# Substitutions in a minibinder against a HIT domain-containing protein

The starting design is a 63-residue minibinder that lays its strands and loops against a mostly helical patch on a HIT domain-containing protein from Pseudomonadota. All structures and binding effects described here are computed, and none has been measured.

Target sequence: MTCPLCTDRAKSEIWRNGNFYLIDAEDPAFPCFLRVVSCRHVPEMSSLTSEERTELWGILNVVEEEIIKALRPHKVNLAQFGNMVPHLHWHVIARWQDDSHFPECPWGPVQRDVPADVQAERRRMTEALKPVLREALEKRFGC

Starting binder sequence: NIEDEIFAYLIDYNSGKRLVKKAKSLEEAKRAYEKYKRIARKAGGDYLAFIIKGLEALETERI

This is the structural model for those sequences.
């Protein structure tokens, strides 16, 4: 088993149910960079059942809504790729106009330095958001 | 040390505005946190109050 999303219980796991789990990507450039990951090792959205896809979209909406409320970013990016790790996962990334890459995507070229205190505050707020996310997701999608 | 830094926050979920106290001690942070919770309860609405040391959230309450 060589898939890191199957075999490695992420230290950064925030929440889990029978179908999906939420982790912190722990990306140094983006203080709030989370991933919603399928528990099953499947490569694509079409590999999910209709019910699983509906649940996944609901989970993504809750995560996005809580990020917006607590962090008030300029945008939230939602993205699914899988070229490097072909196990279904969605990136959820808070974006500010002054972040290191804006308006480029997180995988694009660096645009600026972000003051350390700005990054640290956004990181602290993201850490405080994790128990809120856990509670909100458990209430709606807990088994 | 950054890991020793202690903060108390109150975030107003409706406006996005926040109160922040960089505390000299955990005791000072706890006093600010309790005050922030009273402000939130009196105002009504939707708030997040927390204490954080470094990157460890020590207390968190949605109000």
């Amino acid at each position: 088993m060589t898939c890191p999303l199957c075999t490695d219980r992420a230290k950064s796991e925030i929440w889990r149910n029978g179908n999906f789990y939420l982790i912190d990507a722990e990306d140094p450039a983006f203080p709030c960079f989370l991933r919603v990951v399928s528990c099953r090792h499947v490569p694509e959205m079409s590999s999910l059942t209709s019910e699983e896809r509906t649940e996944l979209w609901g989970i993504l909406n809750v995560v996005e809504e809580e990020i917006i409320k607590a962090l008030r970013p300029h945008k939230v990016n939602l993205a699914q790729f899988g070229n490097m790790v072909p196990h279904l996962h969605w990136h959820v990334i808070a974006r500010w106009q002054d972040d290191s890459h804006f308006p480029e995507c997180p995988w694009g070229p660096v645009q600026r330095d972000v003051p350390a205190d700005v990054q640290a505050e956004r990181r602290r707020m993201t850490e405080a958001l994790k128990p809120v996310l856990r509670e909100a997701l458990e209430k709606r999608f807990g088994c | 040390n950054i890991e020793d830094e202690i903060f108390a926050y109150l975030i107003d979920y409706n406006s996005g505005k926040r109160l922040v106290k960089k505390a000299k001690s955990l005791e000072e942070a706890k006093r600010a946190y309790e005050k922030y919770k009273r402000i939130a309860r009196k105002a009504g609405g939707d708030y997040l109050a927390f204490i954080i040391k470094g990157l460890e959230a020590l207390e968190t309450e949605r109000i």

Much of the binder rests along the target's helical stretch from Glu121 to Val132. Binder Phe7, Ile52 and Leu55 gather around target Arg124, while binder Tyr9 hydrogen bonds to both Arg124 and Glu121. Binder Arg18 forms a salt bridge with that same glutamate. Further along, binder Phe50 covers target Met125 and Ala128, and binder Thr60 and Leu48 meet target Pro131 and Val132, respectively.

Beside this stretch lie target Glu66, Lys69, Ala70 and Arg72. The binder reaches them through the loop carrying Tyr13 and Asn14, and through Arg62 on its fourth strand. Each design below is made from the template, meaning the best design so far, and is compared with it.

1. What does R18N do on the binder's second strand? Predicted binding stays about the same, and the template is kept. The short, neutral asparagine gives up the salt bridge to target Glu121 and only grazes Met125. Binder Tyr9 also loses its hydrogen bond to Glu121, and binder Asn14 its backbone hydrogen bond to target Arg72. Meanwhile, binder Ile11 gains contact with target Ala70. That may compensate a little, but the contacts do not fully explain why the losses cost so little.

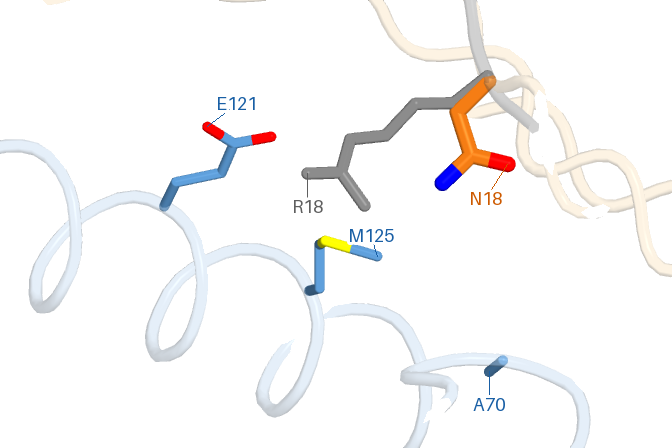
R18N beside target Ala70, Glu121 and Met125, with the old side chain in gray, the new one in orange and the target's residues in blue. The close-ups each come from a single predicted structure, whose polar contacts are dashed; the description keeps to bonds found in a majority of the models.

2. How does F7A/R18E fare, changing the first and second strands together? Predicted binding is far weaker, and the pair is discarded. The binder cannot be placed reliably on the target, so there are no new contacts to read. Alanine removes the ring that lay against target Arg124, and glutamate reverses the charge that paired with target Glu121. Either could hurt, and this design alone cannot separate them.

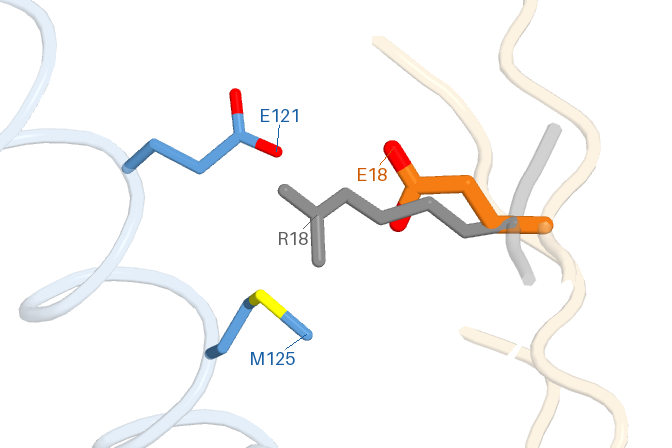
The R18E substitution with target Glu121 and Met125.

3. What comes of F7H/I11V, both on the first strand? There is little change in predicted binding, so neither is adopted. Histidine lies against target Arg124 as phenylalanine did, suggesting that another flat ring can do the job. Binder Ile11 only brushed target Lys69, Ala70 and Met125, whereas valine settles against Met125. The hydrogen bond from binder Tyr9 to target Glu121 disappears, so small gains and losses may cancel.

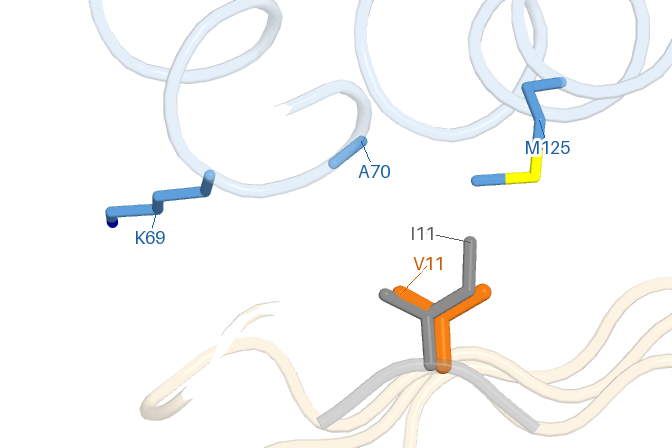
I11V shown with target Lys69, Ala70 and Met125.

4. What happens with R18E by itself? Binding is predicted to be weaker, and Arg18 stays. Where arginine made a salt bridge to target Glu121 and rested on Met125, glutamate sets one negative charge near another. Binder Tyr9 again loses its bond to Glu121. Since neutral asparagine was tolerated here, repulsion is a likelier cause than the missing bridge alone. The drop is smaller than with F7A/R18E, which implies that removing the Phe7 ring added to that design's loss.

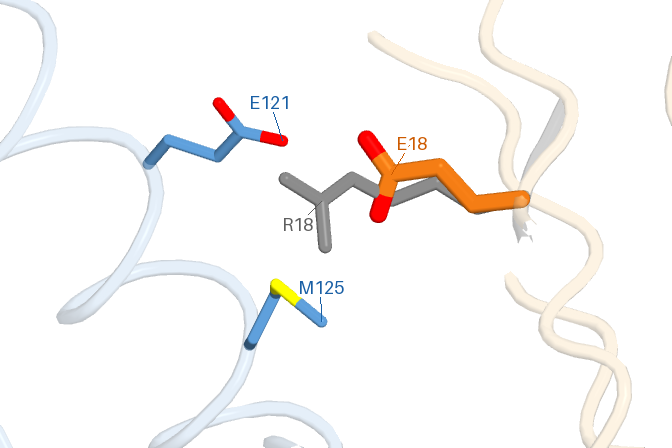
Target Glu121 and Met125 around the R18E substitution.

5. How does the binder respond to Y13R/N14D in the loop after its first strand? Predicted binding is stronger, and this design becomes the template. Tyr13 lay against target Lys69 and Ala70. Arg13 still leans on Lys69, despite their like charges, and forms a salt bridge with target Glu66, which binder Arg62 gives up. Both loop positions keep their backbone hydrogen bonds to target Arg72. The loop may be a better place from which to pair with Glu66, though the gain cannot be assigned to either substitution alone.

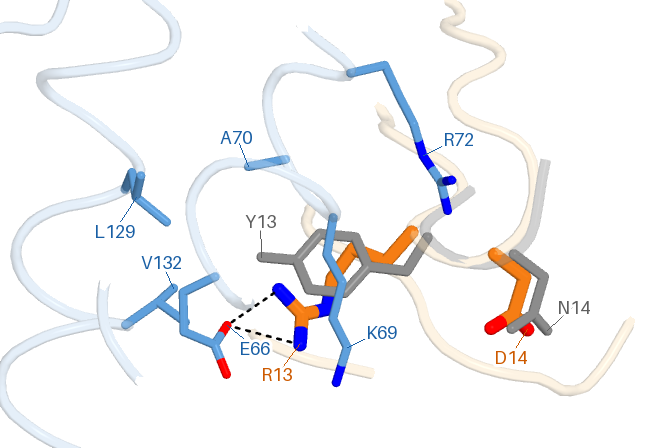
Y13R/N14D with target residues including Glu66, Lys69, Ala70 and Arg72.

6. Where does Y9L/R62H lead, on the first and fourth strands? It leads to much weaker predicted binding, with no dependable bound arrangement, and is dropped. In the template, Tyr9 hydrogen bonds to target Glu121 and Arg124 while pressing against Glu121 and Met125. Leucine has neither the hydroxyl nor the ring. Binder Arg62 by now only skims target Val132, so losing the tyrosine is the more plausible cause, although the two are not tested apart.

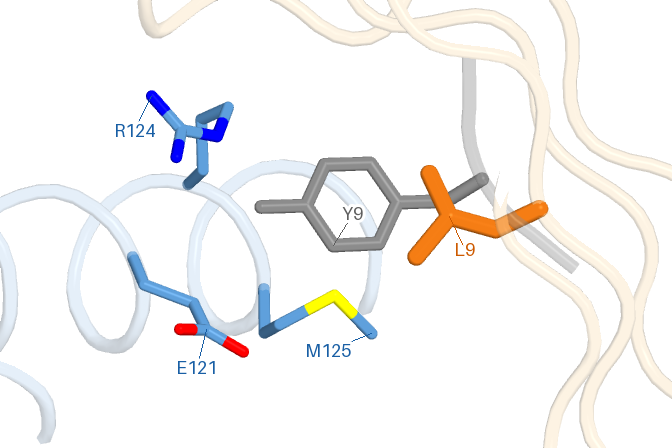
Y9L alongside target Glu121, Arg124 and Met125.

7. What is the effect of L55E, in the loop between the third and fourth strands? Predicted binding weakens, so leucine is retained. Leu55 rests on target Arg123 and Glu127. Glutamate stays against Arg123 and even forms a salt bridge with it, but also brings its charge close to Glu127. Elsewhere, binder Tyr9 slips off target Met125. A nonpolar side chain probably suits this spot because it can lie along the carbon stems of oppositely charged neighbors without repelling either.

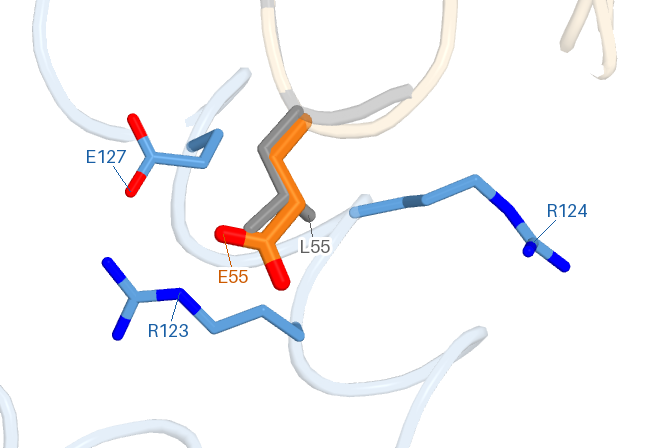
The L55E substitution near target Arg123, Arg124 and Glu127.

8. What does F50V do on the third strand? The computed binding is weaker, and the template keeps Phe50. The phenyl ring spans target Met125 and Ala128, while valine reaches only Ala128. Binder Tyr9 also loses its hydrogen bond to target Glu121, and binder Leu55 its contact with target Glu127. These wider losses suggest that the large ring helps seat the binder along the helix.

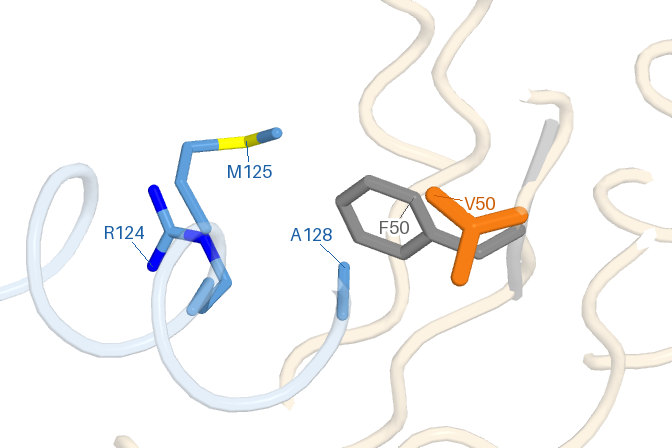
F50V with target Arg124, Met125 and Ala128.

9. How does R13D/F50L turn out? Predicted binding falls a long way, leaving the binder's position uncertain, and neither substitution is kept. Aspartate puts a negative charge where binder Arg13 paired with the negative target Glu66. Leucine remains hydrophobic but lacks the broad face that Phe50 laid over target Met125 and Ala128. Both are reasonable suspects, and their shares are unknown.

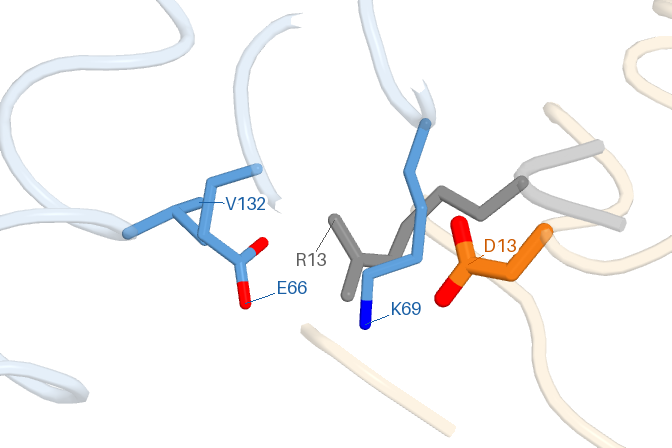
R13D shown with target Glu66, Lys69 and Val132.

10. What follows from I11L/T60M, on the first and fourth strands? The pair strengthens predicted binding and is carried forward as the new template. Ile11 in the outgoing template touches target Met125, and leucine keeps that contact while reaching target Ala70. Thr60 met target Pro131, and the longer methionine covers Ala128 as well. Each substitution extends nonpolar contact onto a target alanine, whose small side chain leaves room for a close approach. Better filling of that space is a likely explanation, with either or both contributing.

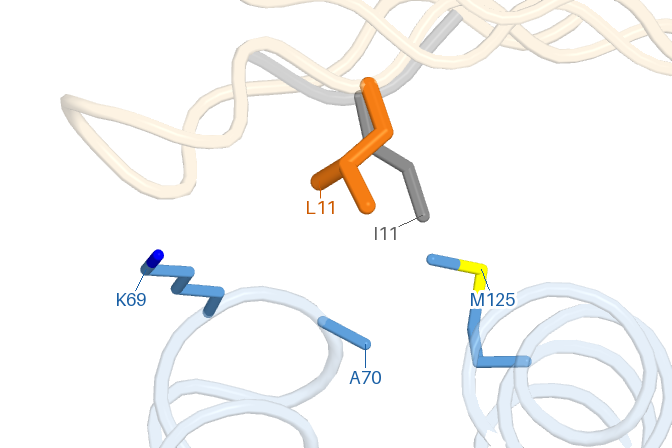
The I11L substitution among target Lys69, Ala70 and Met125.

11. What does F7Y do on its own? Predicted binding is essentially unchanged, and Phe7 remains. Tyrosine rests against target Arg124 just as phenylalanine does, and its hydroxyl picks up no new bond to the target. Together with the earlier histidine design, this suggests that the ring is the useful part. Aromatic faces commonly lie well against an arginine side chain.

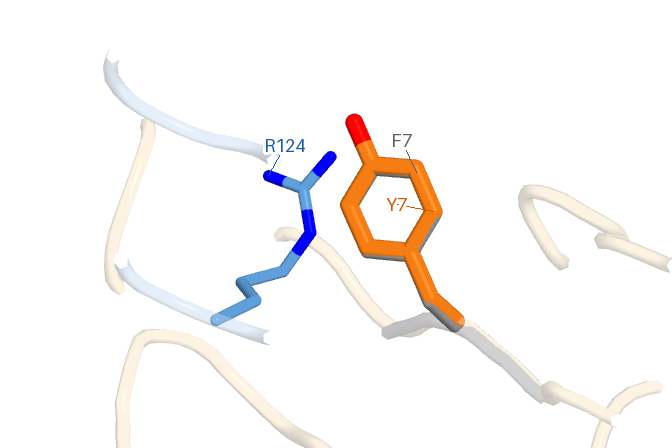
F7Y next to target Arg124.

12. And what about the combination F7Y/F50L? Here predicted binding is far weaker, no trustworthy complex emerges, and the template stands. Because F7Y alone made little difference on this same template, suspicion falls on F50L, although an effect of the pairing is possible. Leucine may be unable to reproduce the fit of binder Phe50 over target Met125 and Ala128. That reading agrees with both F50V and R13D/F50L.

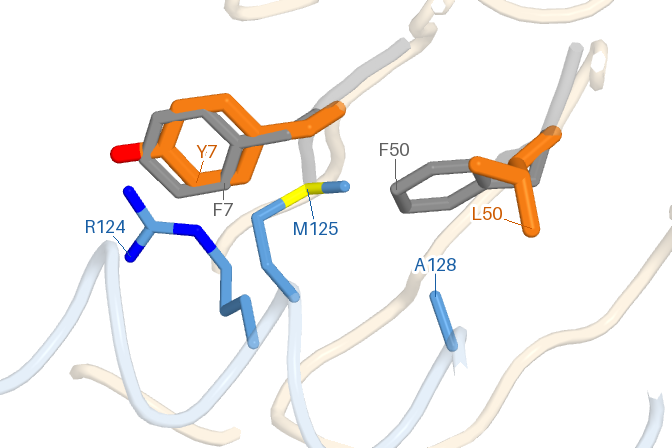
F7Y/F50L with target Arg124, Met125 and Ala128.

13. How does F7N/I52A fare, on the first and third strands? The design is predicted to bind much more weakly and is set aside. It has no settled placement to inspect, but in the template both Phe7 and Ile52 press against target Arg124. Asparagine and alanine together remove much of the nonpolar surface around that arginine, which probably undermines this end of the interface. The importance of Ile52 alone remains open.

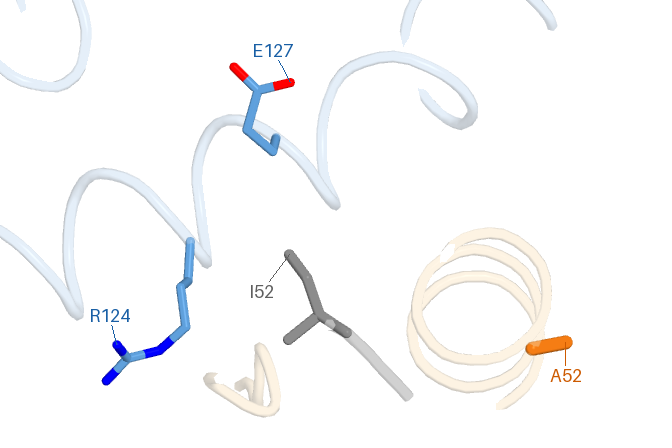
I52A with target Arg124 and Glu127, the variant laid onto the earlier design's pose.

14. What happens with A57L on the fourth strand? Predicted binding grows stronger, and Leu57 joins the template. Alanine had no consistent contact with the target, whereas leucine reaches target Ala128 and Pro131. Binder Met60 gives up Ala128 but stays on Pro131. As the only substitution, A57L accounts for the gain, presumably because its branched side chain covers this nonpolar patch more snugly than methionine did alone.

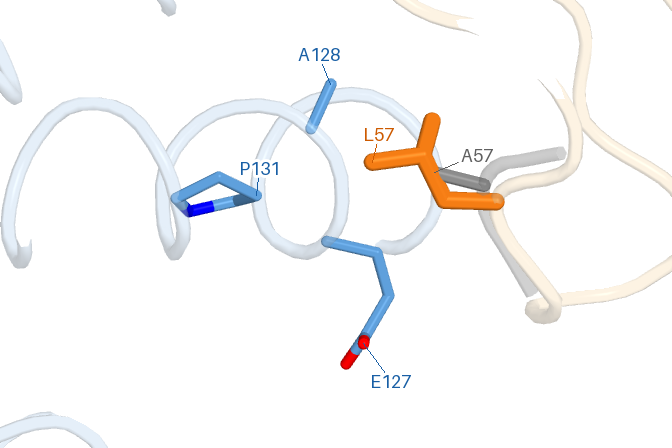
The A57L substitution beside target Glu127, Ala128 and Pro131.

15. What is the result of D14W/G16Y, where the loop runs into the second strand? A large loss in predicted binding rules the pair out, and the bound arrangement becomes unclear. In the template, Asp14 makes a backbone hydrogen bond with target Arg72, and Gly16 lies at the edge of contact with it. Two bulky rings could crowd that arginine. Replacing glycine, which allows backbone angles other residues resist, could also reshape the turn. Neither explanation is established.

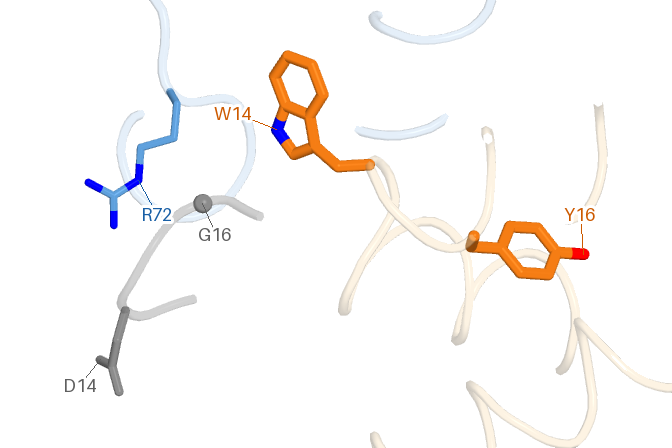
D14W/G16Y near target Arg72, with the variant superimposed on the earlier design's pose.

16. How does F7M/L48E behave, on the first and third strands? Predicted binding is weaker, so the template is unchanged. Methionine maintains the contact that Phe7 had with target Arg124. Leu48 lay against target Ala128 and Val132, but glutamate keeps only Ala128. Binder Glu5 gains a salt bridge to target Arg124 and binder Arg62 moves onto Val132, without making up the difference. Placing a charge against nonpolar surface is a likely cost, though losing the ring at position 7 may also matter.

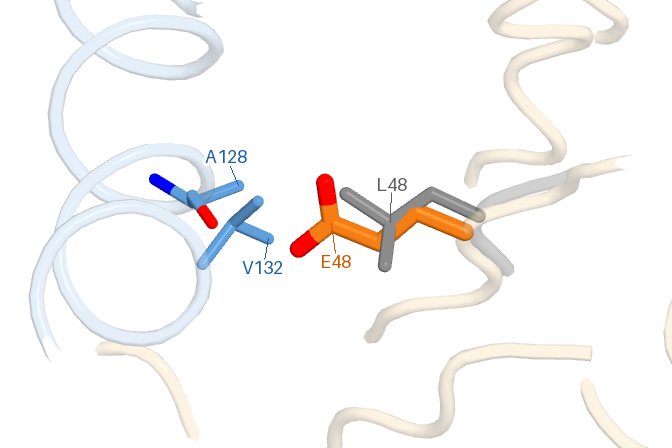
L48E shown with target Ala128 and Val132.

The best design overall is design 14, which carries Y13R/N14D, I11L/T60M and A57L. Its predicted binding is far stronger than that of the starting design, and its interface is modelled with confidence.

Final binder sequence: NIEDEIFAYLLDRDSGKRLVKKAKSLEEAKRAYEKYKRIARKAGGDYLAFIIKGLELLEMERI

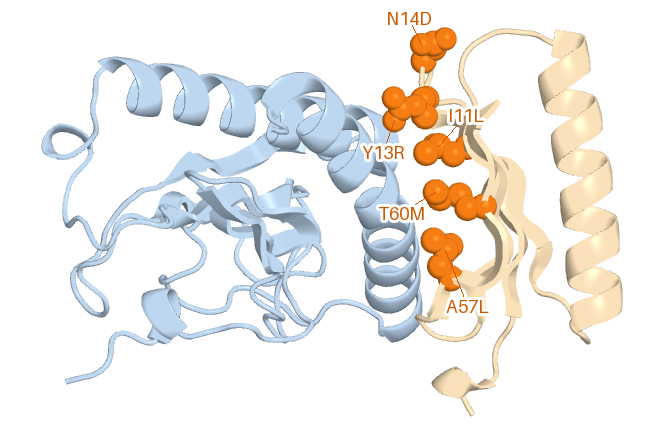
The whole final complex, with the target in pale blue, the binder in pale orange and the side chains that differ from the start as orange spheres.

Against this target, the predictions favor broad nonpolar coverage of its Ala70, Met125, Ala128, Pro131 and Val132. Binder Phe50 appears central, with leucines at positions 11, 48 and 57 and methionine at 60 extending the patch. Around target Arg124, they favor keeping binder Ile52 and Leu55 and a ring at position 7, where tyrosine does about as well as phenylalanine and histidine is tolerated alongside I11V.

The favored polar contacts flank this patch. Binder Tyr9 hydrogen bonds to target Glu121 and Arg124, binder Arg13 pairs with target Glu66, and the loop at Arg13 and Asp14 makes backbone hydrogen bonds with target Arg72. Binder position 18 accepts arginine or neutral asparagine.

The predictions argue against acidic side chains at binder positions 18 and 55, which lie near target glutamates, and against shrinking Phe50. With less certainty, because the evidence comes from paired substitutions, they also disfavor acids at binder positions 13 and 48, removing Tyr9, trimming positions 7 and 52, and loading positions 14 and 16 with bulky rings.